User: How does an antibody grip a helical surface where greasy side chains lie among charged ones? The target is a BMC domain-containing protein from Bacillota.

Target sequence: MKGTALGLIETVGLTAAVTALDAACKTADVTLVGYEKVIGAGKAVSVAIQVVGEVAAVQAAVNAGAAAGGRVGKVLAARVIPRPHEEVDQLIKKFEKNLKKEEKKEE

Starting antibody Fv: VH: QVQLQESGPGLVKPSETLSVTCTVSGGEIDDFLIAWGWIRQPPGKGLEWIGSIISEALTYYNPSLKSRVTISVDTSKNQFSLKLSSVTAADTAVYYCARARVIVRRRRGGLQPDAIKHWGQGTLVTVSS VL: DIQMTQSPSTLSASVGDSVTITCRASQSISSYLAWYQQKPGKAPKLLIYKASTLRSGVPSRFSGSGSGTEFTLTISSLQPDDFATYYCQQDYDYPYTFGQGTKLEIK

Model: It has to bury the greasy patches without stranding charges. Every structure and outcome here is a computed estimate, and none has been measured. Numbering is sequential along each chain; residues without a heavy or light label are the target's.

User: Heavy Ile54 grazes Val18, heavy Leu58 lies against Val18 and Asp22, and heavy Arg101 against Glu103 and Glu106. What does heavy I54Y+L58K+R101Y do?

Model: Predicted affinity decreases sharply. The tyrosines meet Val18 and hydrogen-bond to Glu106, respectively, but the lysine makes only glancing contacts. Losing leucine's packing and a positive charge near the glutamates may both hurt.

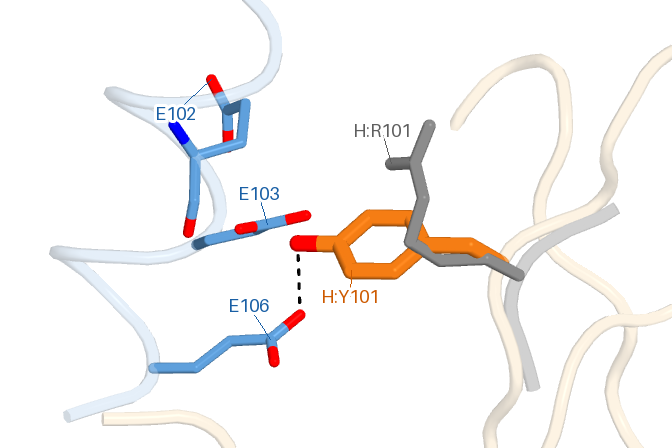
Heavy R101Y near Glu102, Glu103 and Glu106, with old side chains gray, new ones orange and target residues blue. Here and below, any dashes link polar atoms that lie close in one sampled model; a bond that most other predictions lack is treated as absent in the text.

User: And heavy S55T+E56L+Y60R? The serine touches Val18, the glutamate skims Thr15, and the tyrosine skims Asp22 and Lys26.

Model: Predicted affinity increases, making this the working design. Threonine reaches Leu14 as well as Val18, and leucine brushes Leu14. Arginine forms a salt bridge with Asp22, despite nearby Lys26, and heavy Arg106 gains one with Asp29. Greasier contact and charge pairing plausibly share the credit.

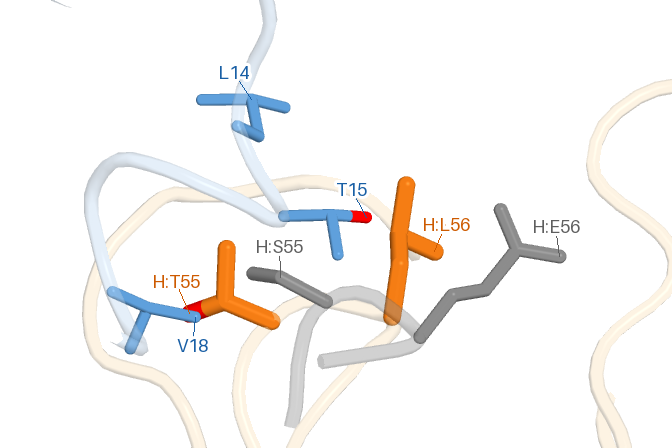
Heavy S55T+E56L beside Leu14, Thr15 and Val18.

User: Heavy Ile54 still grazes Val18, while heavy Arg101 now pairs with Glu103. What about heavy I54F+R101N?

Model: That brings a large predicted loss. Phenylalanine adds no contact, and asparagine touches Glu106 without a salt bridge. The Asp29 pairing also disappears, so lost charge attraction is a likely cause.

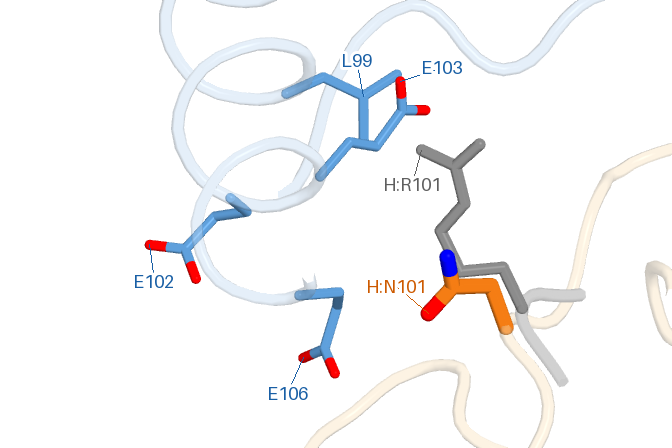
Heavy R101N with Leu99, Glu102, Glu103 and Glu106.

User: Take heavy G110P+K117R with light Y32D. The glycine's backbone bonds to Cys25, the lysine pairs with Glu107, and the tyrosine has no lasting contact.

Model: Computed binding goes down. Proline rests against Cys25 and Lys26 but lacks a backbone NH to donate, which may matter. The new arginine bonds to Glu106's backbone, the aspartate finds no partner, and the Glu107 and Asp22 salt bridges vanish.

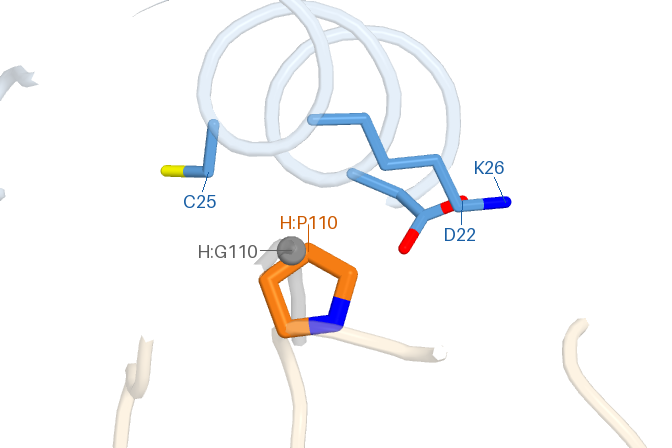
Heavy G110P near Asp22, Cys25 and Lys26.

User: Heavy Phe32 nestles among Leu14, Ala17, Val18, Tyr35 and Ile49; heavy Val104 meets Leu21, Cys25 and Leu32. How does heavy F32K+V104L fare?

Model: Predicted affinity decreases steeply, and the complex cannot be modelled reliably. Putting a charge into that hydrophobic pocket is probably costly, though the larger leucine could contribute.

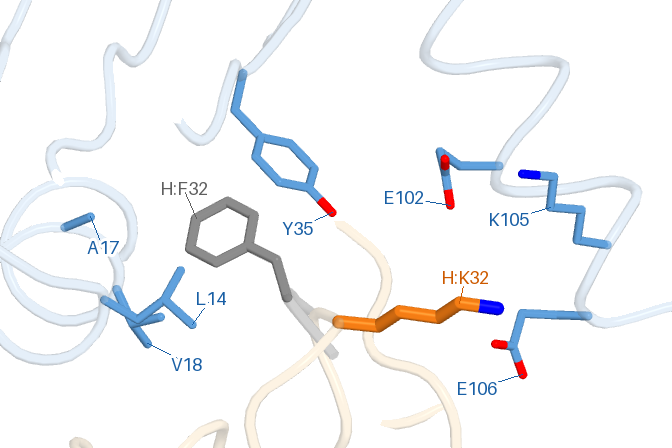
Heavy F32K with Leu14, Ala17, Val18 and Tyr35.

User: What of heavy I54Y+L56Y+G109L? The isoleucine grazes Val18, the leucine grazes Leu14 and Thr15, and the glycine's backbone bonds to Cys25.

Model: The result is a predicted loss. Heavy Tyr56 settles against Leu14 and heavy Tyr54 adds nothing, while heavy positions 109 and 110 both lose their backbone bonds to Cys25. This turn may need glycine's flexibility.

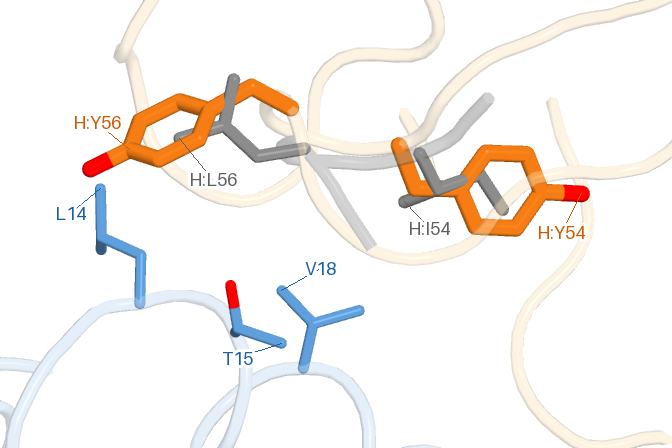
Heavy I54Y+L56Y beside Leu14, Thr15 and Val18.

User: Consider heavy D30L+R60Y+R101Y. The aspartate brushes Leu14, and the arginines pair with Asp22 and Glu103, respectively.

Model: Computed binding goes down. Leucine still only brushes Leu14, heavy Tyr60 skims Asp22 and Lys26, and heavy Tyr101 hydrogen-bonds to Glu106. That bond seems a poor trade for the salt bridges.

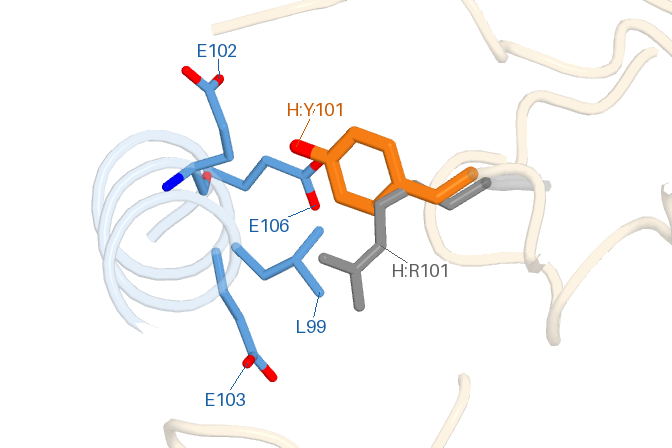
Heavy R101Y among Leu99, Glu102, Glu103 and Glu106.

User: And heavy D30E+L33Y+R101F, where the old residues brush Leu14, touch Leu21 and pair with Glu103, respectively?

Model: A large predicted loss follows. Glutamate has no stable contact, tyrosine meets Phe95 instead of Leu21, and phenylalanine lies along Leu99 and the glutamates. An uncharged ring probably suits this acidic stretch poorly, and packing around Leu14, Ala17 and Leu21 also thins.

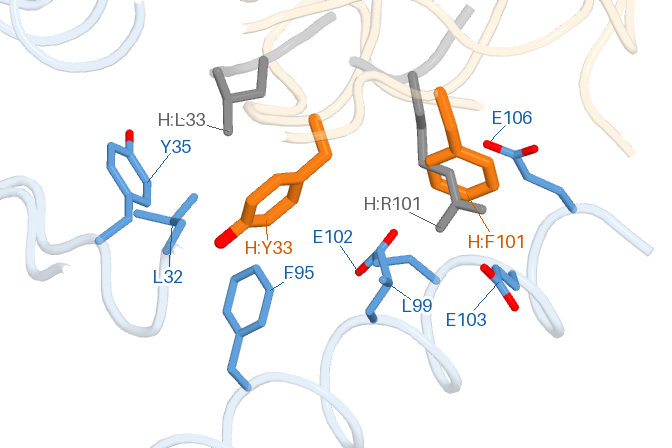
Heavy L33Y+R101F with Tyr35, Phe95, Leu99 and Glu103.

User: Heavy Ala57 touches Thr15, heavy Pro113 has no regular partner, and heavy Lys117 pairs with Glu107. What happens with heavy A57G+P113A+K117R?

Model: This gives a predicted gain and becomes the working design. Arginine bridges both Glu103 and Glu107. Glycine eases off Thr15, alanine stays uninvolved, and heavy Leu56 settles against Leu14. The double pairing may help, but K117R also appeared in a losing mutant, so context matters.

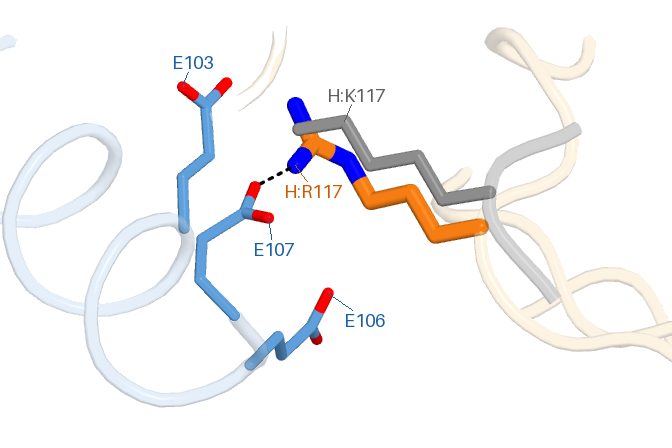
Heavy K117R near Glu103, Glu106 and Glu107.

User: How about heavy R108S+G110K with light Y94F? The arginine lies along Lys26, Thr27 and Ala28, the glycine's backbone bonds to Cys25, and the tyrosine grazes Lys26.

Model: Computed binding goes down sharply, leaving no trustworthy arrangement to inspect. Possibly serine is too short to cover that surface, or lysine crowds the turn and repels Lys26.

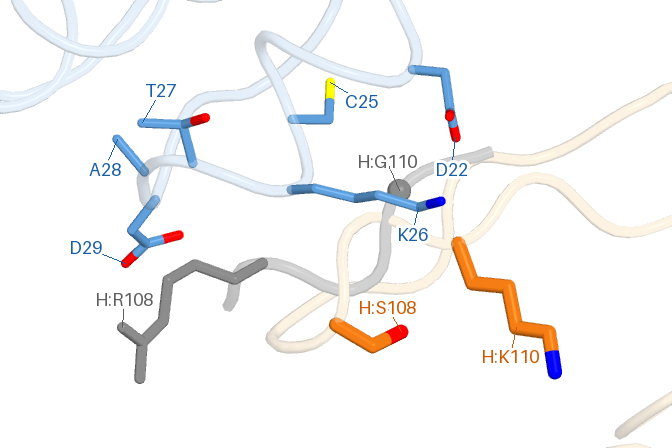
Heavy R108S+G110K with Cys25, Lys26, Thr27 and Ala28.

User: Heavy Phe32 fills its pocket, now including Val47; heavy Thr55 touches Leu14 and Val18; heavy Arg101 now pairs with Glu106. What does heavy F32M+T55Q+R101K do?

Model: Predicted affinity decreases. Methionine misses Val47, glutamine keeps threonine's partners, and lysine touches Glu106 without a salt bridge. Similar chemistry apparently cannot replace the original shapes.

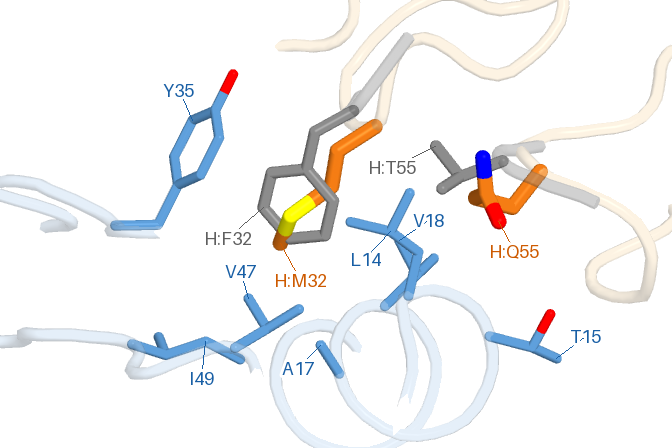
Heavy F32M+T55Q with Leu14, Val18, Tyr35 and Val47.

User: In heavy V102I+I103R, neither old residue keeps a target contact. Does anything change?

Model: Predicted affinity increases, and this mutant is the new working design. Neither replacement holds onto the target, and heavy Val104 loses Leu21, so the contacts do not explain the gain.

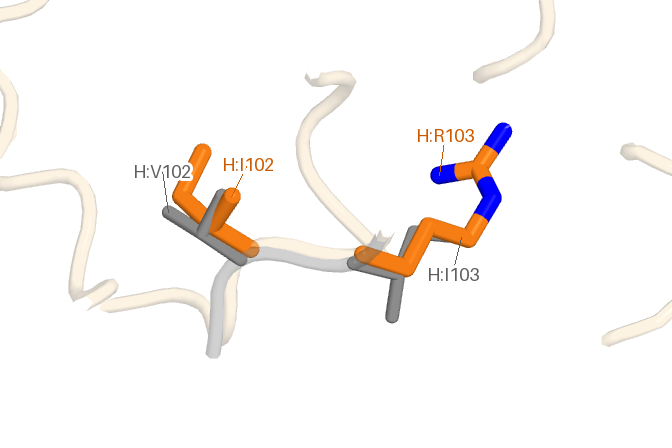
Heavy V102I+I103R, with no target residue close enough to draw.

User: What about heavy D30S+L58G+L111Y? The aspartate skims Leu14, heavy Leu58 covers Val18 and Asp22, and heavy Leu111 covers Leu21 and Asp22, bonding to the latter through its backbone.

Model: The predicted loss is large, and the binder's placement becomes uncertain. Glycine presumably leaves a gap, while tyrosine may be too bulky against this helix.

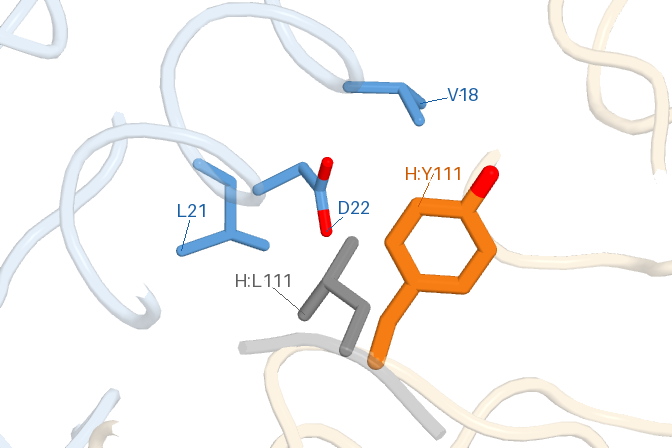
Heavy L111Y near Val18, Leu21 and Asp22.

User: And heavy R60Y+R106A? The first arginine pairs with Asp22; the second pairs with Asp29 and hydrogen-bonds to Thr31.

Model: Computed binding goes down. Tyrosine hydrogen-bonds to Asp22 and Lys26, but alanine hardly reaches Asp29, and light Tyr94 loses a bond to Lys26. These aspartates seem to prefer charged partners.

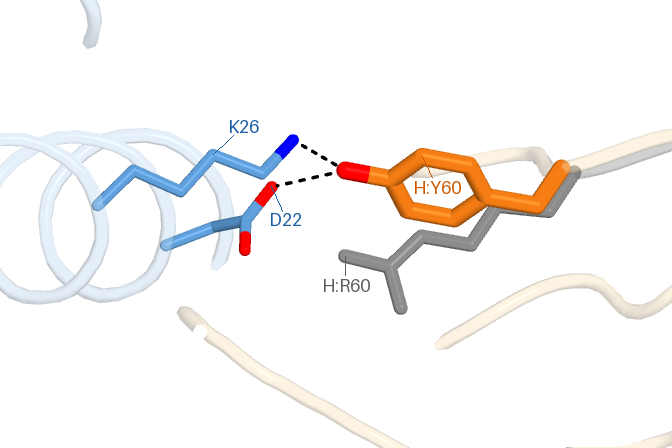
Heavy R60Y beside Asp22 and Lys26.

User: Take heavy F32V+R101N+R106H, replacing the pocket's ring and the arginines paired with Glu106 and Asp29.

Model: Predicted affinity decreases greatly. Valine retains only Tyr35, asparagine just skims Glu106, and histidine has no lasting contact. An underfilled pocket and broken salt bridges probably add up.

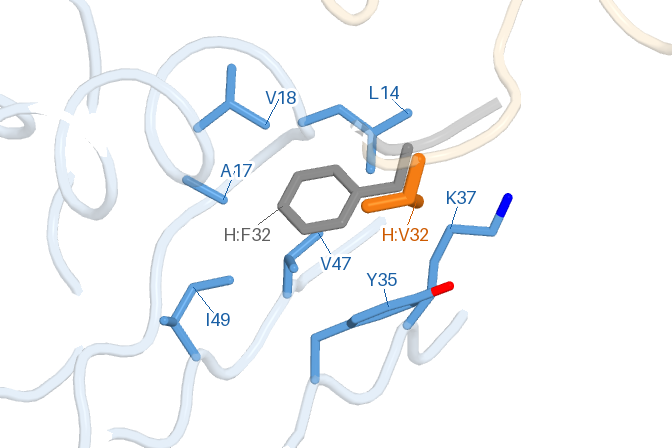
Heavy F32V with Leu14, Val18, Tyr35, Val47 and Ile49.

User: Heavy Gly57 grazes Thr15, heavy Leu58 covers Val18 and Asp22, and heavy Arg60 pairs with Asp22. How does heavy G57R+L58M+R60K fare?

Model: It shows a predicted loss. Arginine rests against Thr15 and methionine keeps leucine's partners, but lysine drops the Asp22 bridge while staying near Lys26. Repulsion without compensating attraction may be responsible.

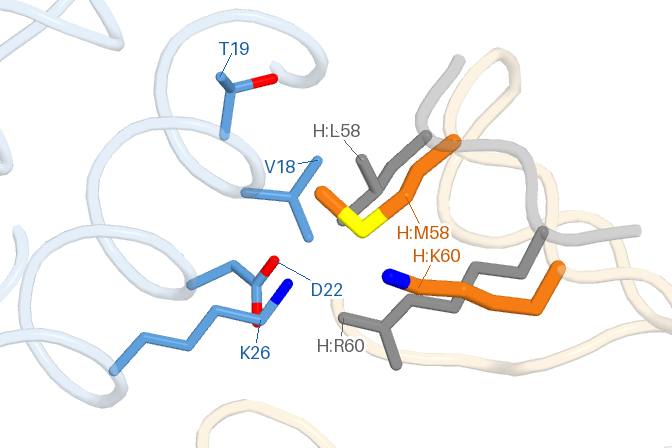
Heavy L58M+R60K with Val18, Thr19, Asp22 and Lys26.

User: Which design comes out best, and what does this target want?

Model: The best carries heavy S55T+E56L+A57G+Y60R+V102I+I103R+P113A+K117R, with a large predicted gain over the start and a confidently modelled interface.

Final sequence: VH: QVQLQESGPGLVKPSETLSVTCTVSGGEIDDFLIAWGWIRQPPGKGLEWIGSIITLGLTRYNPSLKSRVTISVDTSKNQFSLKLSSVTAADTAVYYCARARIRVRRRRGGLQADAIRHWGQGTLVTVSS VL: DIQMTQSPSTLSASVGDSVTITCRASQSISSYLAWYQQKPGKAPKLLIYKASTLRSGVPSRFSGSGSGTEFTLTISSLQPDDFATYYCQQDYDYPYTFGQGTKLEIK

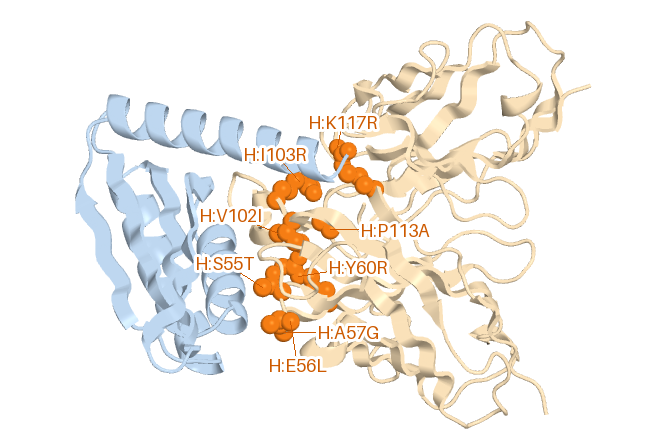
The final complex, with the target pale blue, the binder pale orange and changed side chains as orange spheres.

Mutations came in groups, so individual roles remain inferences. The predictions favor phenylalanine at heavy 32 to fill the hydrophobic pocket, threonine at heavy 55, and leucines at heavy 33, 56, 58 and 111 along Leu14, Val18 and Leu21.

Around that core, they favor arginines: heavy 60 for Asp22, heavy 106 for Asp29, heavy 99 and 101 for Glu106, heavy 117 for Glu107, and heavy 108 along Lys26 to Ala28. Glycines at heavy 109 and 110 appear to suit the turn against Cys25.

They disfavor charged or small side chains in the pocket, bulk in that turn, and trading the salt-bridging arginines for neutral residues or even lysine.